# Substitutions in a Minibinder Against a Helicobacter FeoA-like Protein

The target was a ferrous iron transporter FeoA-like domain-containing protein from Helicobacter.

Target sequence: MKLDTCEYNRSYKVTAINLEDIVAKERLASLGIVIGALITSLQTSAKKATISVQVHQTIIALRSEEARQIEVEPM

Starting binder sequence: NELEDKEELLDAADVIEDILKKWRKKNKDEPLTVAIDLAGLKDDSGDISALAEEVKKKLEKVAGKGAEVKIILN

Predicted starting complex, target first:
């Protein structure tokens, strides 16, 4: 399933990162978003352009268009 | 367009501020990193970068001691 469709306050594991741009993948990795990472979906912004997630001790607002390219599975 | 990009930044910042206030009530002194990742956004005028600096300062006040706040625009 896609990260932008997750239930809030539930833990998921990243199974794929389908971004074509290697720079974008490396940026996500620097924030802790890698295959095998545990992510909790927190909230969608009012205009739904971003979603907020937690990875370890990092809280991240991501663009929804990038979140759609991140596949996860429930824990 | 630049107006939509500014609104996207402010909208994300509002959500992050609310999350930070709740998180700090539970985790008063723990290290925290906060990132607003809007990479891929084009900022030809520099106005969005100036707004991002203002947002960063506001969020740093909310996040408190031991927190790092990043806003990514590239």
């Amino acid at each position: 399933m896609k990260l932008d469709t997750c239930e809030y306050n539930r833990s998921y594991k990243v199974t794929a990162i389908n971004l074509e741009d290697i720079v974008a993948k490396e940026r996500l990795a620097s924030l802790g978003i890698v295959i095998g990472a545990l992510i909790t979906s927190l909230q969608t912004s009012a205009k739904k352009a971003t979603i907020s997630v937690q990875v370890h001790q990092t809280i991240i607002a991501l663009r929804s268009e990038e979140a759609r390219q991140i596949e996860v599975e429930p824990m | 367009n630049e107006l939509e990009d500014k609104e996207e930044l402010l909208d994300a910042a509002d959500v992050i501020e609310d999350i930070l206030k709740k998180w700090r009530k539970k985790n008063k002194d723990e290290p925290l990193t906060v990132a607003i990742d809007l990479a891929g956004l084009k900022d030809d005028s520099g106005d969005i970068s100036a707004l991002a600096e203002e947002v960063k300062k506001k969020l740093e006040k909310v996040a408190g001691k031991g927190a790092e706040v990043k806003i990514i625009l590239n």

Nothing was measured experimentally; all structures and binding effects are computational predictions.

## Asp37 to Ala and Ala39 to Ser

Checked in silico, binder substitutions Asp37 to Ala and Ala39 to Ser looked like a downgrade. Ala37 lost the salt bridge to target Arg27, and Ser39 traded packing on that arginine for hydrogen bonds to target Arg63 and Glu66, apparently a poor exchange. The starting design remained the parent, the best design so far.

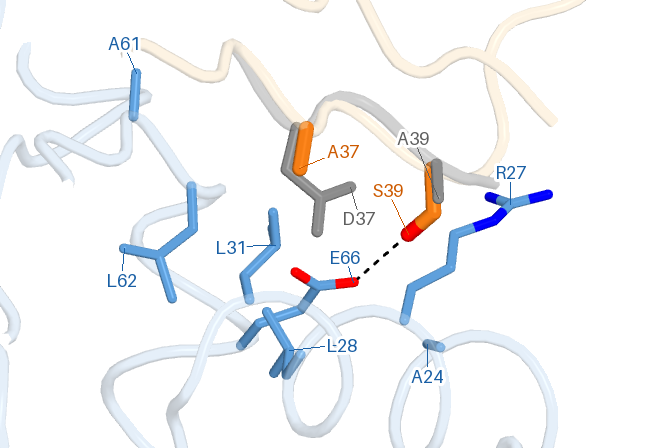
Asp37 to Ala and Ala39 to Ser near Arg27 and Glu66, with old side chains gray, new ones orange and target residues blue. Here and below, any dashes link polar atoms that lie close in one sampled model; only those that persist from model to model count as bonds in the text.

## Trp23 to Tyr and Ala35 to Val

For Trp23 to Tyr with Ala35 to Val, the model indicated improved binding. Tyr23 stayed against target Ile59 and added a hydrogen bond to target Gln57. Val35, whose branched shape suits a strand, kept its backbone pairing and packed on target Leu31 as well as Ile60. Either could have helped, and both entered the parent.

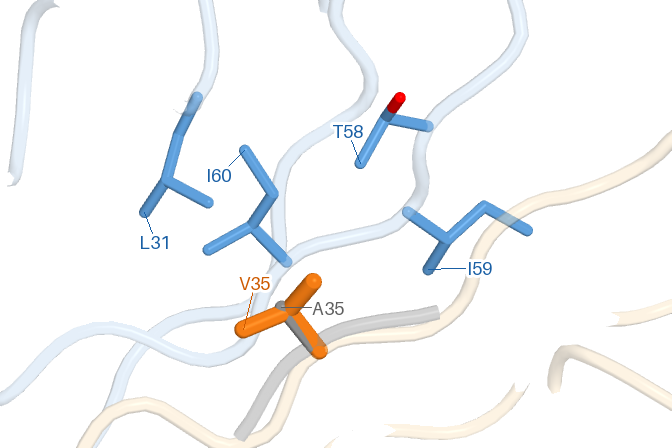
Ala35 to Val beside target Leu31 and Ile60.

## Asp11 to Gln and Leu38 to Trp

With Asp11 to Gln and Leu38 to Trp, predicted binding suffered. Asp11 had hydrogen-bonded to target Ser45 and the backbone of Ala46 and Lys47; the longer, neutral glutamine only grazed this loop. Trp38 added packing on target Thr50, seemingly too little to compensate. The parent stood.

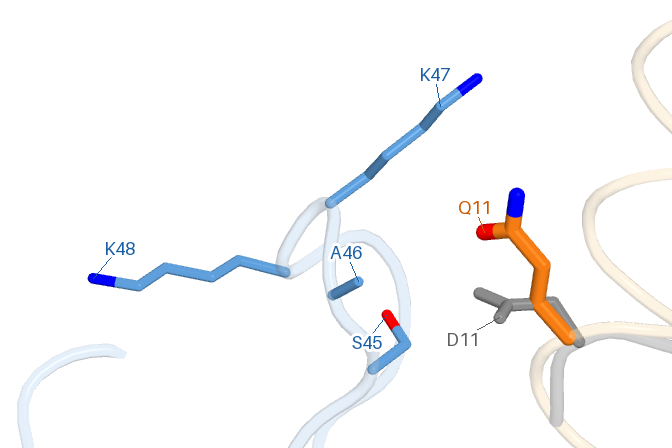
Asp11 to Gln beside target Ser45, Ala46 and Lys47.

## Val35 to Met and Ala39 to Val

Val35 to Met with Ala39 to Val appeared to impair modelled binding severely. Val39 kept alanine's contacts, but Met35 lost target Ile60, and binder Asp11 lost its bonds to the target loop's backbone. The long methionine may have fitted less snugly than valine. Neither was kept.

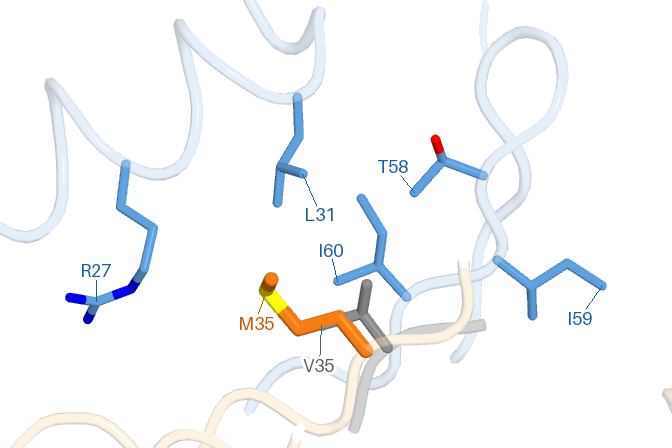
Val35 to Met beside target Leu31 and Ile60.

## Ile16 to Met and Ser49 to Lys

Consider Ile16 to Met with Ser49 to Lys, which strengthened predicted binding. Where isoleucine had packed on target Ala61, the flexible methionine also reached Ile59. Binder position 49 made no lasting target contact in either form, so the wider hydrophobic coverage was the likelier, though unisolated, cause. Both were carried forward.

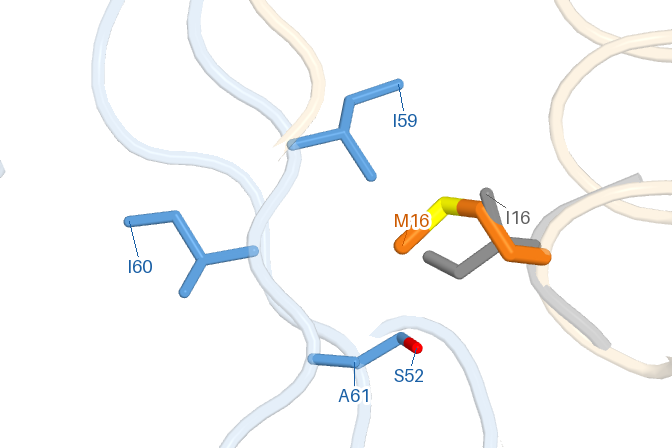
Ile16 to Met beside target Ile59 and Ala61.

## Asp11 to Ile and Ile72 to Thr

The variant with Asp11 to Ile and Ile72 to Thr was predicted to engage the target far less strongly than the parent, which was retained. Ile11 rested on target Ser45, but its hydrocarbon side chain could not replace aspartate's hydrogen bonds. The smaller Thr72 also gave up most packing on target Arg27.

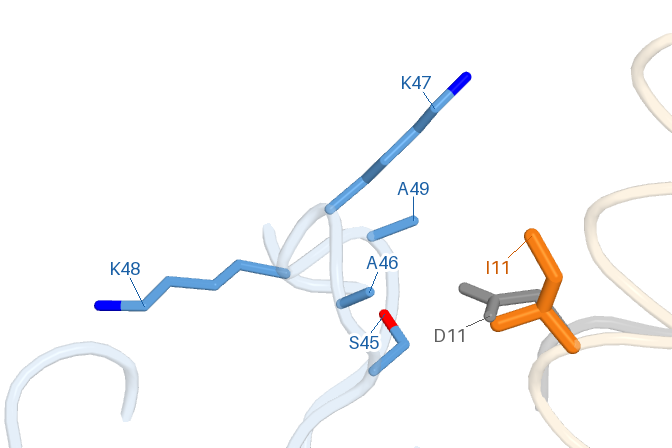
Asp11 to Ile beside target Ser45, Ala46 and Lys47.

## Asp37 to Thr and Leu41 to Val

Tested computationally, Asp37 to Thr with Leu41 to Val looked like a step backward and was dropped. Thr37 kept the backbone bond to target Ala61 and gained Leu62, but lost the Arg27 salt bridge, which probably mattered more. Binder position 41 only brushed target Arg63 either way.

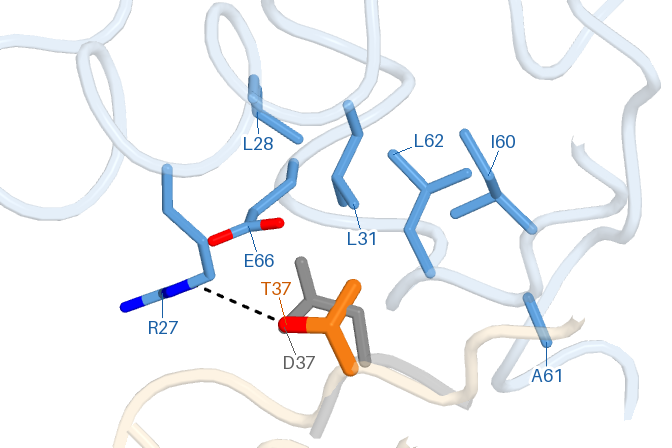
Asp37 to Thr beside target Arg27, Ala61 and Leu62.

## Glu8 to Ile and Val15 to Thr

The prediction for Glu8 to Ile with Val15 to Thr was improved binding, and this variant became the parent. Ile8 kept packing on target Ala49 while surrendering a salt bridge to Arg63. Thr15, like valine, lay against target Gln43 and Ser45. Its hydroxyl may suit those polar neighbors, but the contacts did not explain the gain.

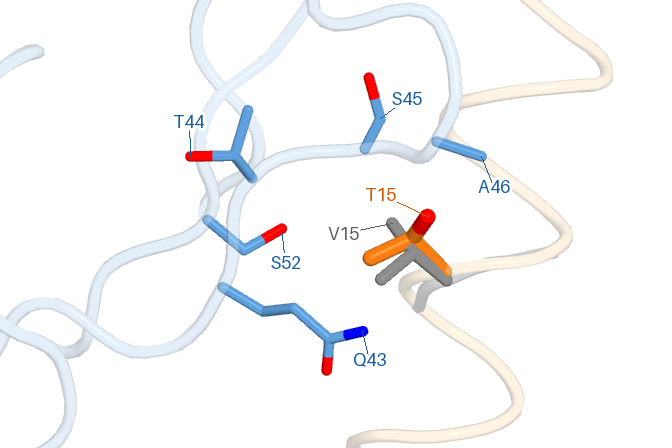
Val15 to Thr beside target Gln43 and Ser45.

## Leu3 to Tyr and Leu20 to Gln

As for Leu3 to Tyr with Leu20 to Gln, computed binding declined, and the parent stayed. Tyr3 packed on target Lys47 as leucine had, while Gln20 lost only a faint contact with target Ile59. A polar residue at 20 might have disturbed the binder's own packing.

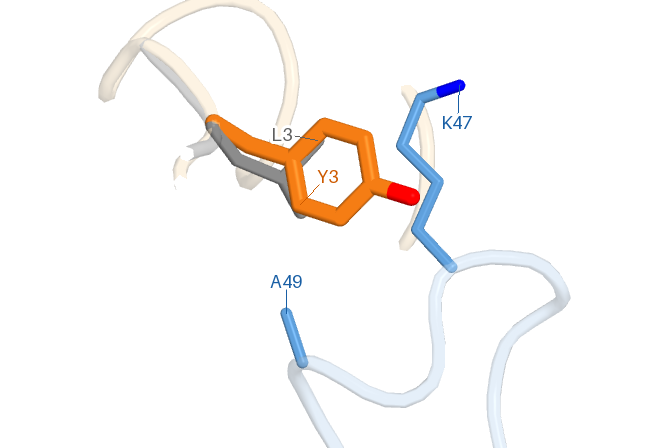
Leu3 to Tyr beside target Lys47 and Ala49.

## Leu3 to Met and Ile19 to Ser

Leu3 to Met with Ile19 to Ser appeared to weaken predicted binding. Met3 added contact with target Ala49, but Ser19 exchanged packing across target Leu42, Gln43 and Ile59 for a hydrogen bond to Gln43. Uncovering that largely hydrophobic patch was the probable cost. Both were discarded.

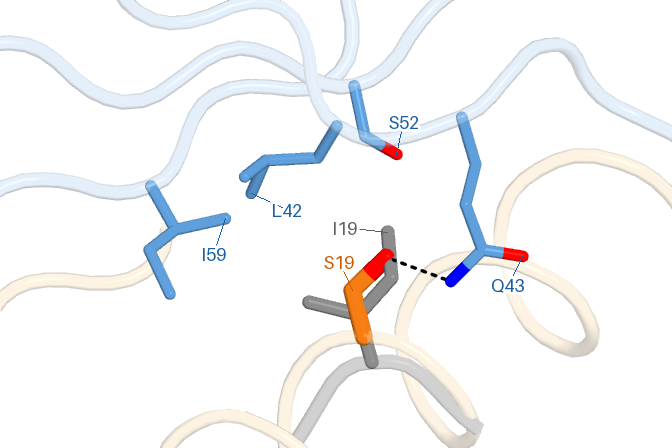
Ile19 to Ser beside target Leu42, Gln43 and Ile59.

## Thr15 to Val and Tyr23 to Trp

Take Thr15 to Val with Tyr23 to Trp, two reversions that sharply worsened modelled binding. Val15 touched the same residues as threonine, while Trp23 gained packing on target Gln54 but lost the hydrogen bond to Gln57. This suggested that at least one hydroxyl was valuable, and the parent kept both.

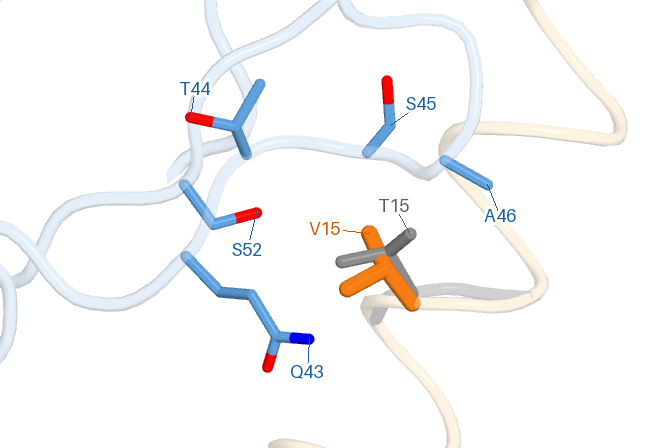
Thr15 to Val beside target Gln43 and Ser45.

## Leu20 to Phe and Ile36 to Tyr

With Leu20 to Phe and Ile36 to Tyr, the binder was predicted to hold the target much less strongly than the parent. Phe20 made no persistent target contact, Tyr36 still lay on target Ala61, and binder Val35 lost target Ile60. The rings may have crowded the binder's helix against its strand. Neither was adopted.

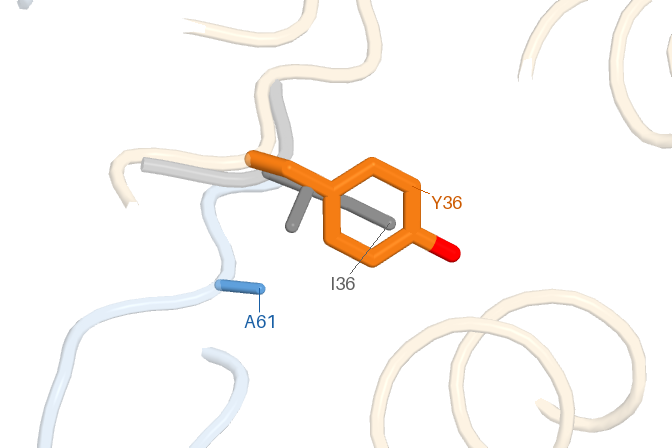
Ile36 to Tyr beside target Ala61.

## Met16 to Trp and Ile19 to Phe

In silico, Met16 to Trp with Ile19 to Phe looked like a large downgrade, leaving the parent in place. Trp16 kept methionine's partners, but Phe19 lost target Leu42, and binder Thr33 lost its backbone bond to target Gln57. Aromatic bulk plausibly loosened the end of the strand pairing.

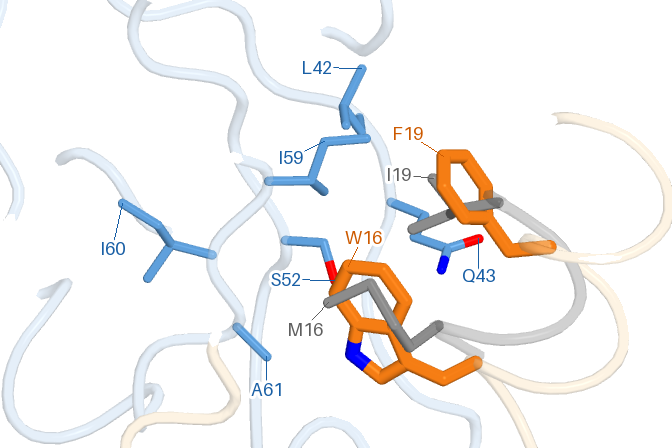
Met16 to Trp and Ile19 to Phe near target Leu42, Ile59 and Ala61.

## Pro31 to Lys and Val35 to Ser

For Pro31 to Lys with Val35 to Ser, the model indicated greatly impaired binding. Binder position 31 remained marginal to target Gln57. Ser35 preserved the backbone bonds but lost target Leu31 and Ile60, suggesting that strand pairing needed hydrophobic support. The parent was unchanged.

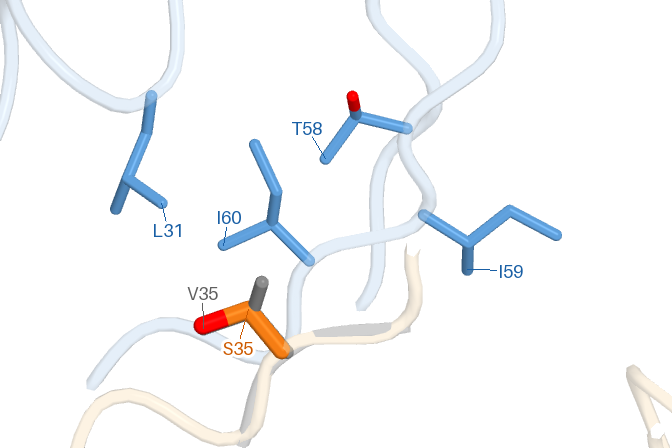
Val35 to Ser beside target Leu31 and Ile60.

## Ala13 to Gly and Asp37 to Thr

With Ala13 to Gly and Asp37 to Thr, expected binding fell, and both were set aside. Thr37 again traded target Arg27 for Leu62. Binder position 13 had no stable target contact, though glycine could have weakened its helix.

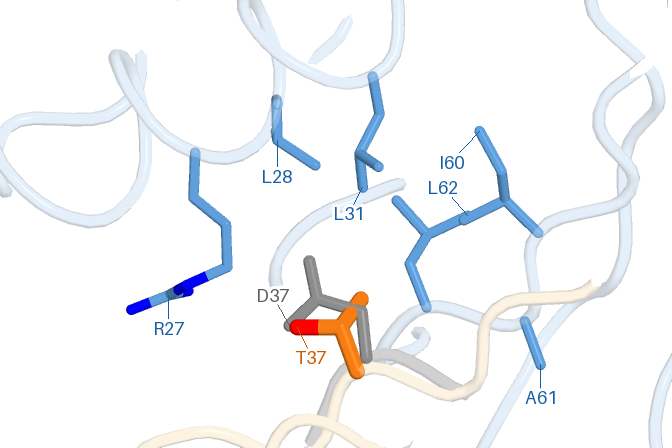
Asp37 to Thr near target Arg27 and Leu62.

## Ala12 to Trp and Gly40 to Asn

Ala12 to Trp with Gly40 to Asn appeared to damage predicted binding badly and was rejected. Asn40 gained a hydrogen bond to target Glu66, while Trp12 left target Thr50 for Ala61. Binder Met16 lost target Ala61, and binder Ile19 and Tyr23 lost target Ile59, as though the indole had wedged the helix away.

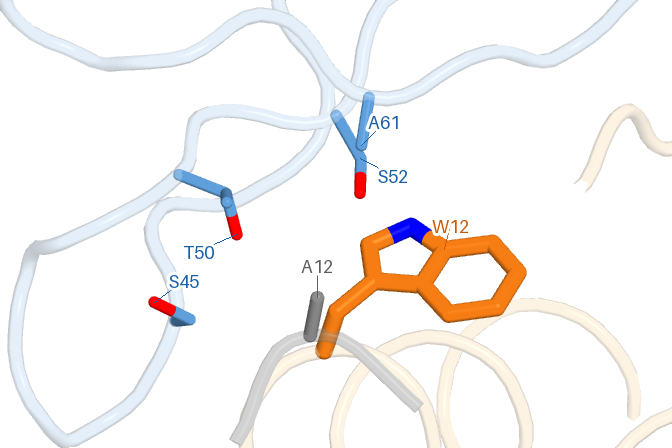
Ala12 to Trp beside target Thr50 and Ala61.

## Leu3 to Ala and Leu38 to Gln

Consider Leu3 to Ala with Leu38 to Gln, which reduced computed binding. Ala3 no longer reached target Lys47, possibly explaining the decline, while Gln38 skimmed target Thr50 and Arg63 as leucine had. The parent kept both leucines.

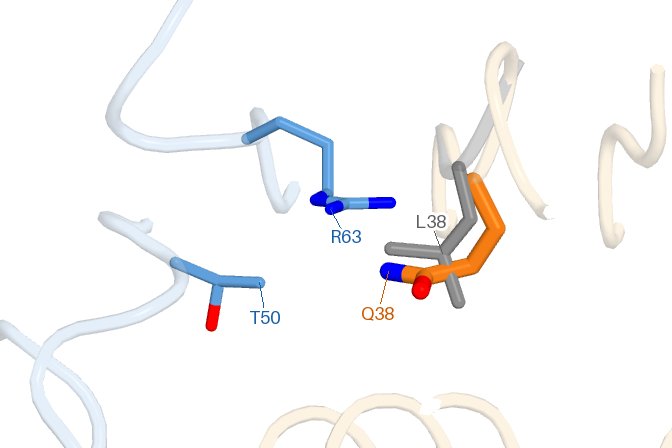
Leu38 to Gln beside target Thr50 and Arg63.

## Val34 to Gln and Leu38 to Tyr

The variant with Val34 to Gln and Leu38 to Tyr engaged the target far less strongly than the parent in the model, and was not kept. Tyr38 packed on target Arg63, Gln34 stayed peripheral to target Ile59, and binder Tyr23 lost that isoleucine. These modest changes did not account for so large a decline.

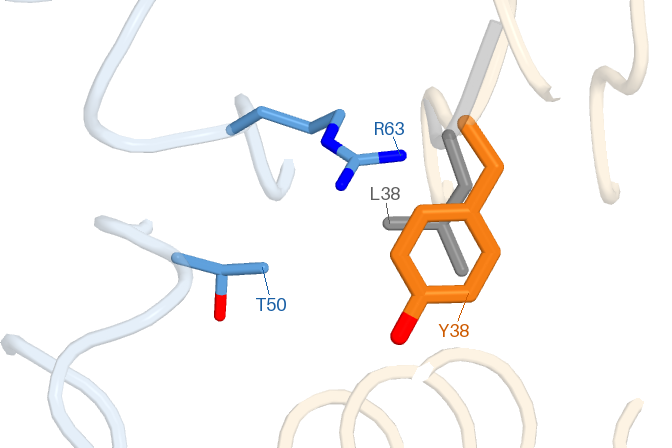
Leu38 to Tyr beside target Thr50 and Arg63.

## The resulting design

The best design combined Glu8 to Ile, Val15 to Thr, Ile16 to Met, Trp23 to Tyr, Ala35 to Val and Ser49 to Lys. It was predicted to bind far better than the starting design, with a confidently modelled interface.

Final binder sequence: NELEDKEILLDAADTMEDILKKYRKKNKDEPLTVVIDLAGLKDDSGDIKALAEEVKKKLEKVAGKGAEVKIILN

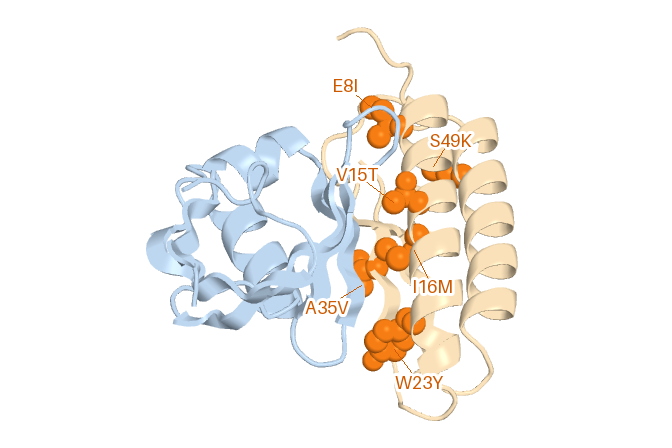
The final complex, with the target pale blue, the binder pale orange and side chains differing from the start as orange spheres.

## What the target wants from a binder

The predictions favored a binder strand pairing through Thr33, Val35 and Asp37 with the backbone of target Gln57, Ile59 and Ala61. Position 35 suited a compact hydrophobe covering target Leu31 and Ile60. Aspartate was preferred at 37, facing target Arg27, and at 11, bonding to the target's Ser45 to Lys47 loop.

Along the binder's helix, they favored small Ala12, aliphatic Met16 and Ile19 over the target Ile59 region, and hydroxyl-bearing Thr15 and Tyr23 beside target Gln43 and Gln57, respectively.

Because substitutions came in pairs, these individual preferences remain inferences. The predictions argued against neutralizing either aspartate, placing serine at binder position 19 or 35, lengthening 35 to methionine, and introducing aromatic bulk at 12, 16, 19, 20, 36 or 38.